User: The target is a DNA binding protein from Betaproteobacteria, possibly a single domain of it, and the binder is a 63-residue minibinder.

Target sequence: MPPEPPASCSDAPVWLLNSPIITTNGLFRCRTISLDEARALVAEQGFESAIGHALTATVLSDLLAIDCPVRRFEFQQAQGQLAIVFRLAQRIAEGLVLHDRAAIEKVGYSFLLLSREE

Starting binder: EIELRFDKNKVIVTDEDDKKYEEMTLDGKKRLNAKKLKDNLYEVAVIKKDGKSITFYFLFVDQ

The predicted pose of the binder on its target:
């Protein structure tokens, strides 16, 4: 008999996105969350990447203390799935690398929590 | 917190004060604060009470 945890949404990974994109009928909610809250969600639930750009993945990996791979994936949010949307506040030239936290904080960033209820 | 209801080519965006912020239809009858980027992709900017904005992208895959 395969062990199947009963419908616990806390075991489903959060998805990491760099754009708040909606592709299905449904009821969605969106709120801003802090870096600490984003870290907690990833630590508790694990993550899947839909981050398609190397710079973004590198910065996000540093901020969340994870190894976020580059993955060009067309995410379609299912009912009950959580997505963390990461955005840098400024455009960064492709050759410029943000290696330390002070540089990242100077550029600025935000996290959104996007959920689908229906 | 922003609530978005997407149903039958209609999008309703409600802010935390239950103010209907945005209504968009893809049948061409009504569009609010939406920018068409491609045949099936729309950019909708939602400006919150604190002056911050969130831009959503609606991609209609069954068109």
């Amino acid at each position: 008999m395969p062990p199947e945890p009963p419908a616990s949404c806390s075991d489903a990974p959060v998805w990491l996105l760099n754009s708040p994109i909606i592709t299905t009928n449904g009821l969605f909610r969106c709120r801003t969350i802090s870096l600490d809250e984003a870290r907690a969600l990833v630590a508790e639930q694990g993550f899947e990447s839909a981050i398609g750009h190397a710079l973004t993945a590198t910065v996000l990996s540093d901020l969340l203390a994870i190894d976020c791979p580059v993955r060009r994936f067309e995410f379609q949010q299912a009912q009950g799935q959580l997505a963390i949307v990461f955005r840098l506040a400024q455009r960064i030239a492709e050759g410029l690398v943000l290696h330390d936290r002070a540089a990242i904080e100077k550029v600025g960033y935000s996290f959104l929590l996007l959920s689908r209820e229906e | 917190e922003i609530e978005l209801r997407f149903d039958k080519n209609k999008v309703i965006v409600t802010d935390e004060d239950d103010k209907k912020y945005e209504e968009m239809t893809l049948d061409g009858k009504k569009r609010l604060n939406a920018k068409k980027l491609k045949d099936n992709l729309y950019e909708v900017a939602v400006i919150k009470k604190d002056g911050k904005s969130i831009t959503f992208y609606f991609l209609f895959v069954d068109q």

What site does the binder occupy?

Advisor: It lies mainly along the target's loop from P20 to N25 and the following strand, G26 to R31. Binder strand 1 forms backbone hydrogen bonds with that strand, plus salt bridges to target R29 and E118. Binder strand 6 pairs with the loop and lays hydrophobic side chains against it.

Structures and outcomes here are all computed, so each verdict reflects a modelled interface rather than an experiment. Each variant is compared with the template, the best design so far.

User: What does L4I do in binder strand 1?

Advisor: The modelled interface improves, and this variant becomes the template. Both residues form a backbone hydrogen bond with target F28, but leucine rests against F28, whereas isoleucine meets target I22. Branching closer to the backbone may fit this hydrophobic spot better, and it generally suits strands.

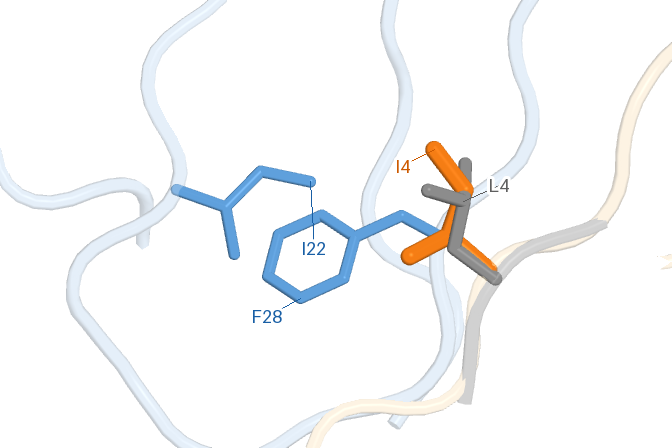
L4I beside target I22 and F28, with the old side chain gray, the new one orange and target residues blue. These views use one predicted model apiece and draw its polar contacts as dashes; only those that persist from model to model count as bonds in the text.

User: And I2Q, in the same strand?

Advisor: It scores below the template. The backbone hydrogen bond to target C30 survives, so the contacts don't explain the drop. Glutamine may support the binder's strand less well than isoleucine.

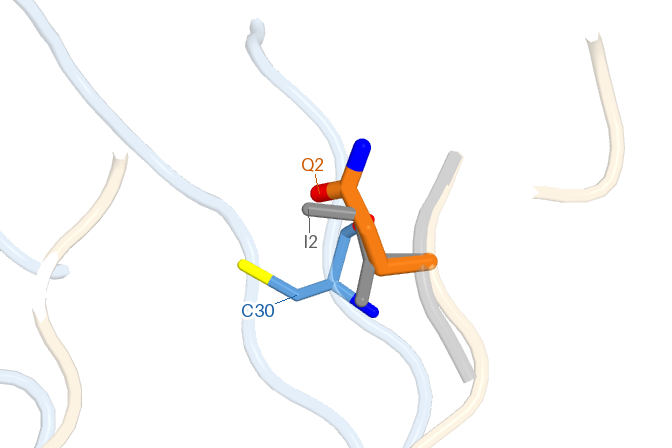
I2Q next to target C30.

User: What about L59E in strand 6?

Advisor: Predicted affinity is far lower. Glutamate keeps the backbone hydrogen bond to target I22, but leucine's packing against target T23 disappears and the binder shifts. A charge is probably costly against this largely nonpolar stretch.

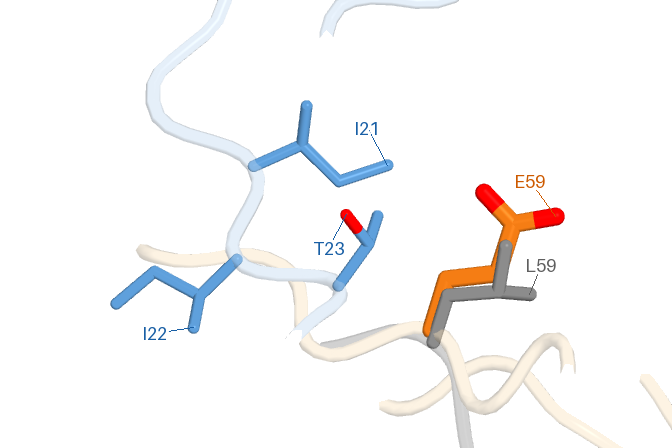
L59E with target I21, I22 and T23.

User: Back at position 4, how does I4F fare?

Advisor: It is predicted to bind more weakly. Phenylalanine retains the contact with target I22 and the backbone bond, and adds packing against target F28 and L114. Touching more residues need not mean fitting better, and the ring may crowd the site.

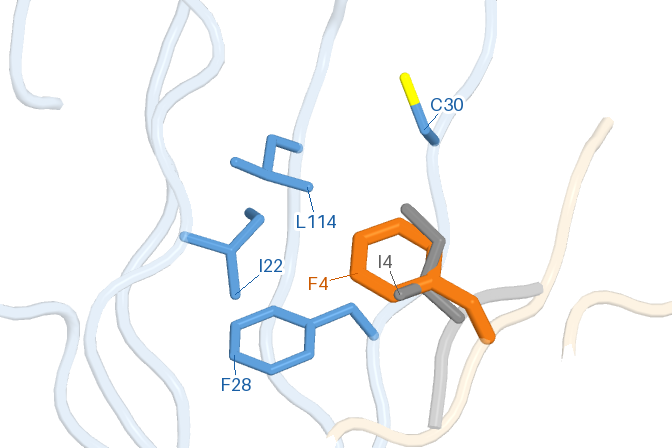
I4F among target I22, F28, C30 and L114.

User: What happens with R5E in strand 1?

Advisor: This mutation is predicted to be harmful. Arginine lies against target L27 and forms a salt bridge with target E118, while glutamate only grazes G26 and L27. Reversing the charge removes the bridge and probably introduces repulsion.

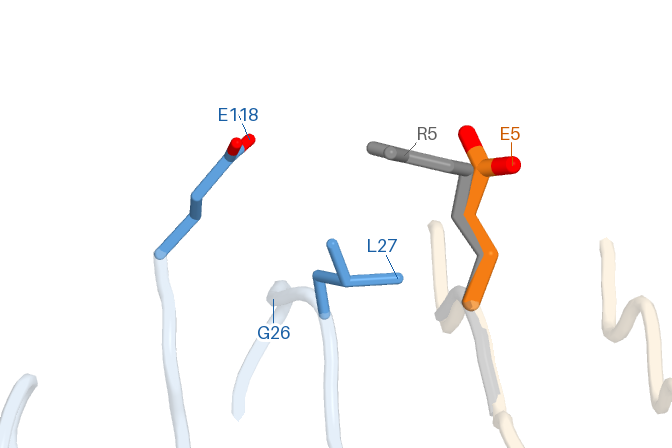
R5E with target G26, L27 and E118.

User: And F58R in strand 6?

Advisor: The modelled interface deteriorates sharply. Phenylalanine sits against target I22, but with arginine the binder can no longer be placed reliably. That suggests this hydrophobic patch accommodates a charged side chain poorly.

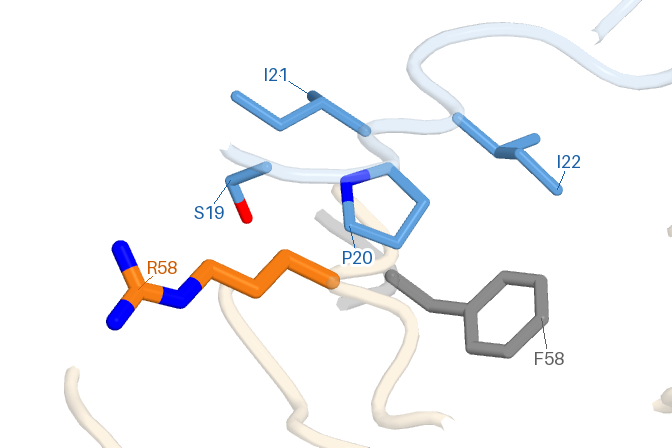
F58R near target S19, P20, I21 and I22.

User: What does the loop mutation K8S do?

Advisor: It is predicted to be harmless, with no gain, so the template keeps lysine. A hydrogen bond involving the backbone links K8 to target N25, whereas serine only brushes that residue. The bond appears dispensable.

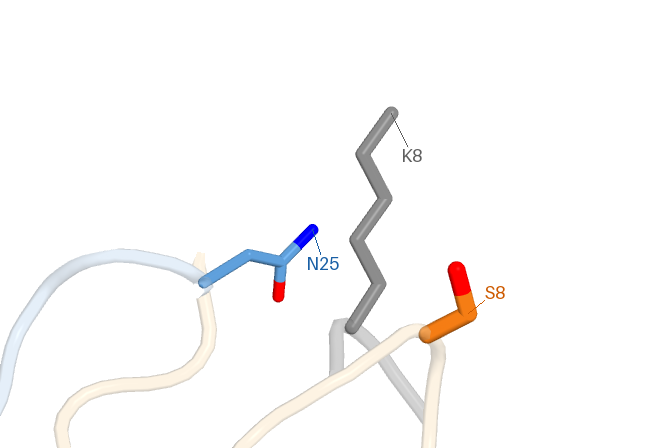
K8S beside target N25.

User: How about I4W?

Advisor: It scores far below the template. Isoleucine fits against target I22 and bonds to the F28 backbone, while the tryptophan variant has no dependable placement. Taken with phenylalanine, this suggests a size limit at position 4.

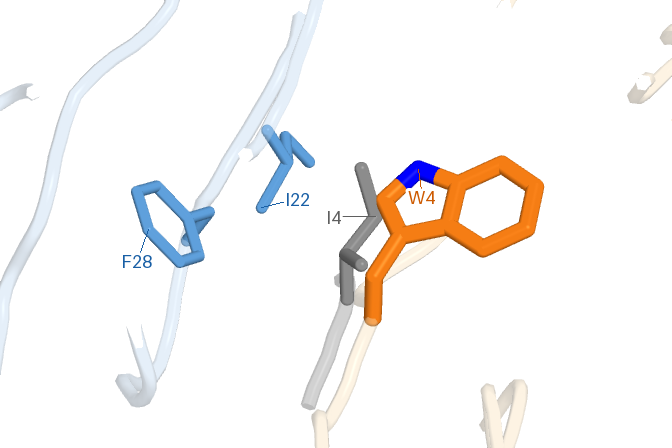
I4W laid onto the template's pose, with target I22 and F28.

User: What about T55D in strand 6?

Advisor: This variant is predicted to bind much more weakly. Threonine only skims target P20 and R87, yet aspartate leaves the binder's position uncertain. Such light contacts don't explain the loss, though aspartate's poor fit to strands may contribute.

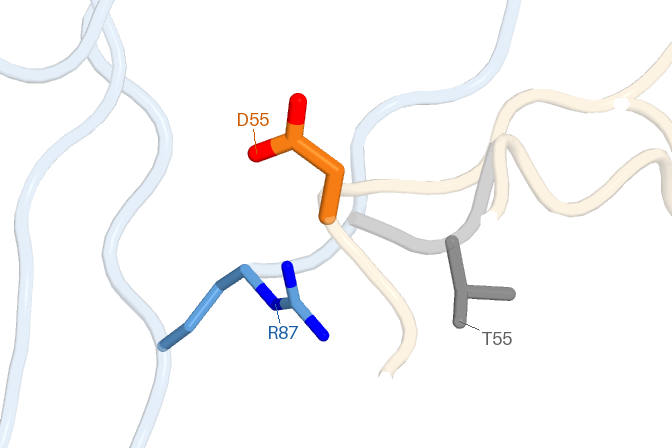
T55D overlaid on the template's pose, with target R87.

User: And E1W, at the binder's N-terminus?

Advisor: Predicted affinity is lower. Glutamate lies against target R29 and R31, and tryptophan touches these as well as target C30 and L113. The added surface apparently fails to make up for losing a negative charge beside the arginines.

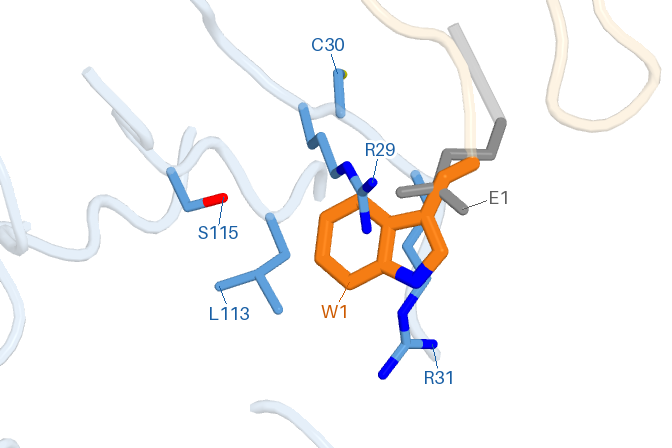
E1W with target R29, C30, R31, L113 and S115.

User: How does I2F compare?

Advisor: The modelled interface deteriorates. Again the backbone bond to target C30 persists, leaving no explanation in the contacts. Since both glutamine and phenylalanine fall short, isoleucine's branched shape may matter beyond its hydrophobicity.

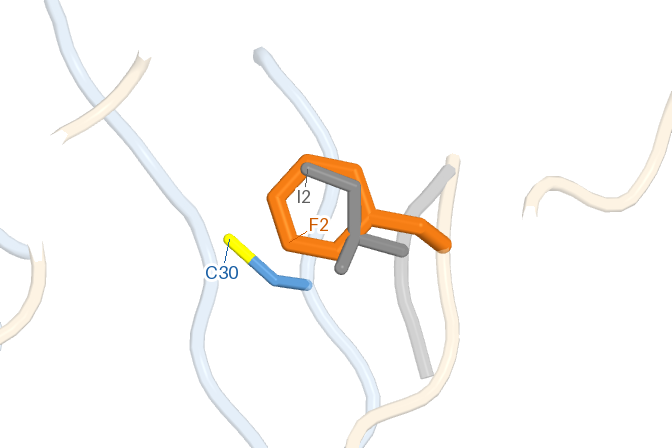
I2F next to target C30.

User: What happens with F56Y in strand 6?

Advisor: It is predicted to be very harmful. Phenylalanine nestles against target P20 and C30, while the tyrosine variant has no reliable position on the target. Tyrosine differs only by a hydroxyl group, so this spot may lack either room for that group or a hydrogen bonding partner for it.

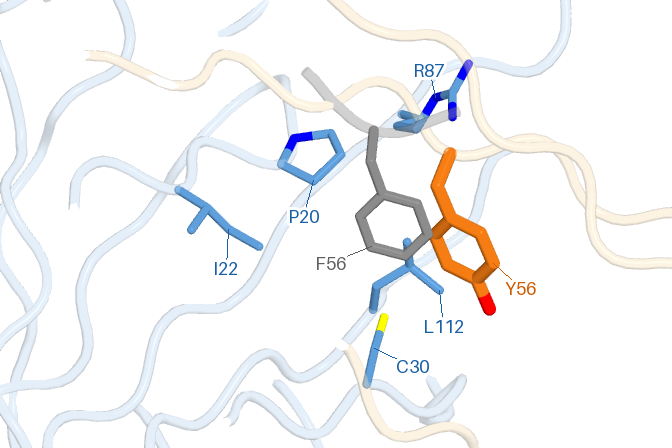
F56Y among target P20, I22, C30, R87 and L112.

User: What about R31D, in one of the binder's own loops?

Advisor: It is predicted to bind much more tightly and becomes the template, carrying L4I with it. Neither arginine nor aspartate here makes a lasting target contact, although binder V61 now meets target Q76. The effect seems indirect, perhaps through loop shape or overall charge, and the contacts don't settle the cause.

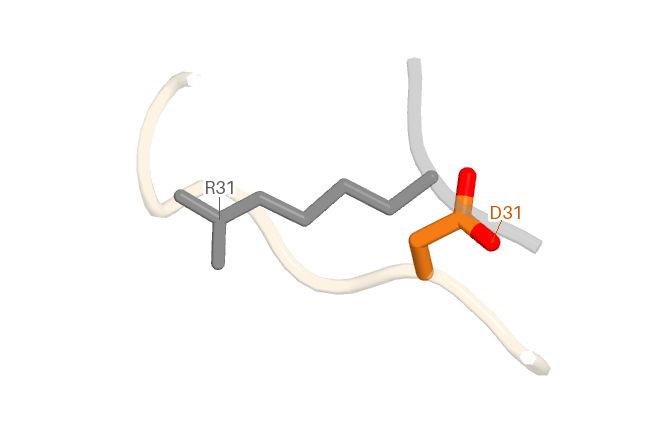
Binder mutation R31D, with no target residue close enough to draw.

User: What does E3Y do in strand 1?

Advisor: It is predicted to be harmful. Tyrosine preserves the packing against target L27 and R29 but loses glutamate's salt bridge to R29. Binder E16 loses its bridge to that arginine too, suggesting that charge pairing matters here.

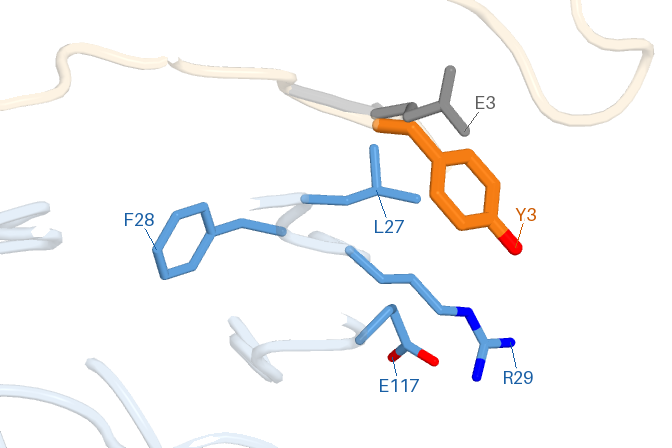
E3Y with target L27, F28, R29 and E117.

User: Returning to position 55, how does T55I fare?

Advisor: Predicted affinity is about the same, and the template keeps threonine. Isoleucine retains the light touch on target P20 and loses the one on target R87. Threonine and isoleucine both branch next to the backbone and suit strands, which may be why either serves where aspartate does not.

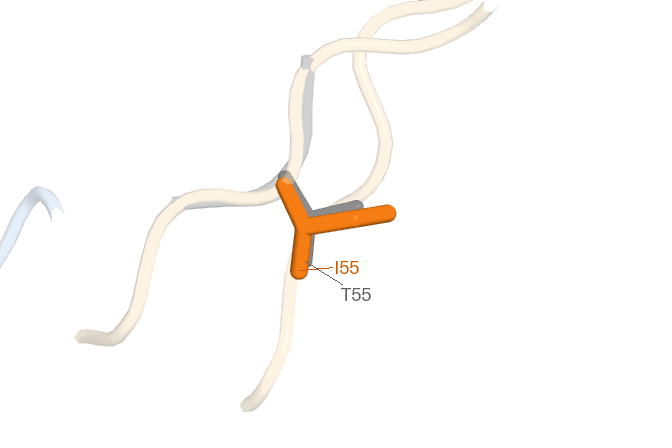
T55I, with no target residue near enough to show.

User: And F6L in strand 1?

Advisor: It scores about level with the template, so phenylalanine stays. The backbone hydrogen bond to target G26 holds, but leucine leans on target N25, whereas the ring lies against target I22 and T24. Binder V61 also loses its contact with target Q76. Position 6 seems to accept either hydrophobic shape, and the V61 contact alone is unlikely to explain the gain from R31D.

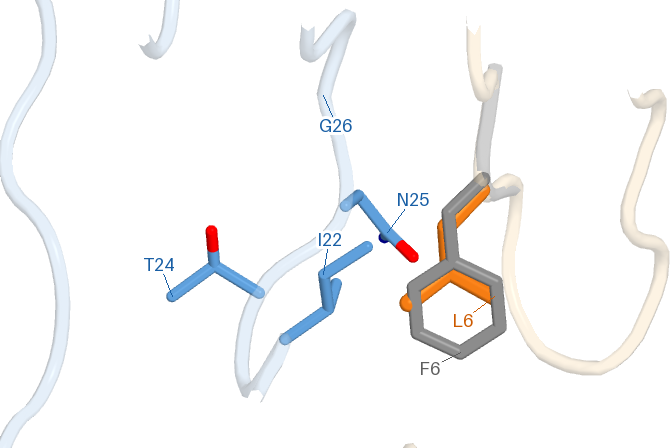
F6L with target I22, T24, N25 and G26.

User: What does V61L do, in the loop near the binder's C-terminus?

Advisor: The modelled interface is essentially unchanged, and the template keeps valine. Both side chains rest against target T23 and Q76. There appears to be room for leucine's extra carbon, but it reaches no new partner.

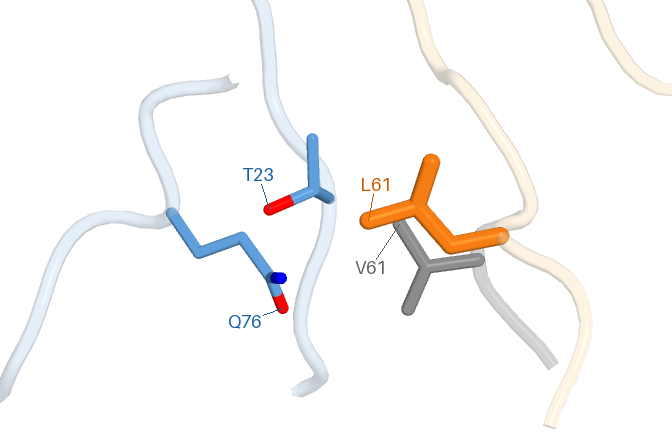
V61L beside target T23 and Q76.

User: How about D7E in strand 1?

Advisor: This variant scores far below the template. Aspartate and glutamate carry the same charge, and each only grazes target N25. Binder V61 loses its contact with target Q76, but that also happens with F6L at no evident cost, so the contacts don't account for the drop. The longer side chain may disturb the binder's shape where the strand enters a loop.

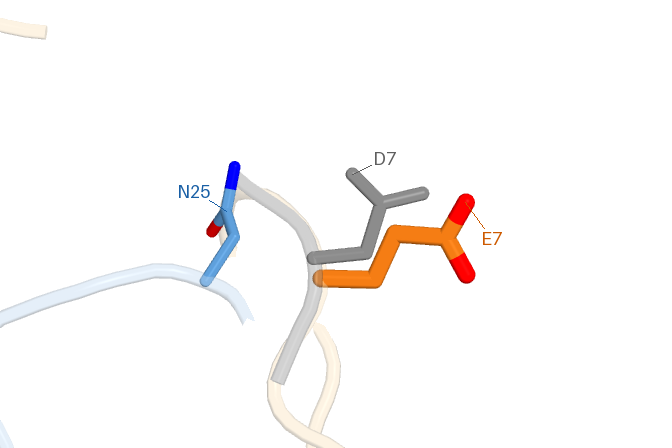
D7E next to target N25.

User: And S53I in strand 6?

Advisor: It is predicted to be harmless but brings no benefit, so serine stays. Neither residue is in lasting contact with the target. Binder E1 loses its salt bridge to target R29, which suggests that this particular bridge is not essential.

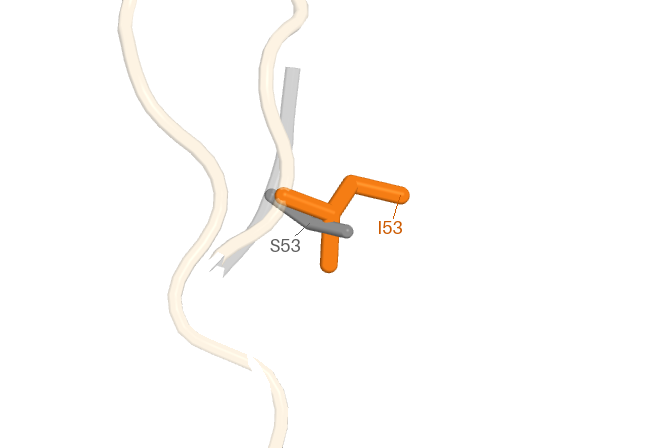
S53I, with no target residue within drawing range.

User: Which design is best overall?

Advisor: The one carrying L4I and R31D. It is predicted to bind far more tightly than the starting binder, and its interface is modelled with confidence.

Final binder: EIEIRFDKNKVIVTDEDDKKYEEMTLDGKKDLNAKKLKDNLYEVAVIKKDGKSITFYFLFVDQ

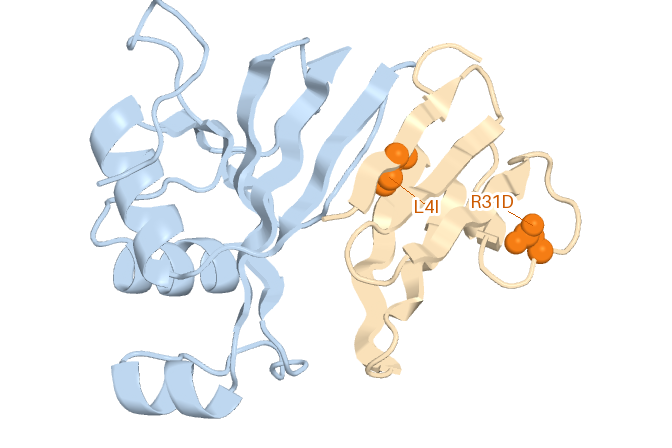
The final complex, with the target pale blue, the binder pale orange and the side chains changed by L4I and R31D as orange spheres.

User: What does this target want from a binder?

Advisor: The predictions favor two binder strands held by backbone hydrogen bonds. Binder positions 2, 4 and 6 pair with target C30, F28 and G26, while positions 57 and 59 pair with the target loop at P20 and I22.

Around target I22, they favor hydrophobic side chains of a fitting size: isoleucine at binder position 4, phenylalanine at 56 and 58, leucine at 59, and phenylalanine or leucine at 6. Branched residues that suit strands are preferred too, with isoleucine at 2 and threonine or isoleucine at 55.

Beside that patch, they favor complementary charges, with binder E1, E3 and E16 near target R29, and binder R5 facing target E118. Aspartate is preferred at binder positions 7 and 31, for reasons the contacts leave open, while positions 8, 53 and 61 tolerate the mutations tried.

The predictions argue against aromatic rings at binder positions 1 to 4, glutamine at 2, reversing the charge at 5, glutamate at 7, a hydroxyl on the ring at 56, and the charges tried at 55, 58 and 59.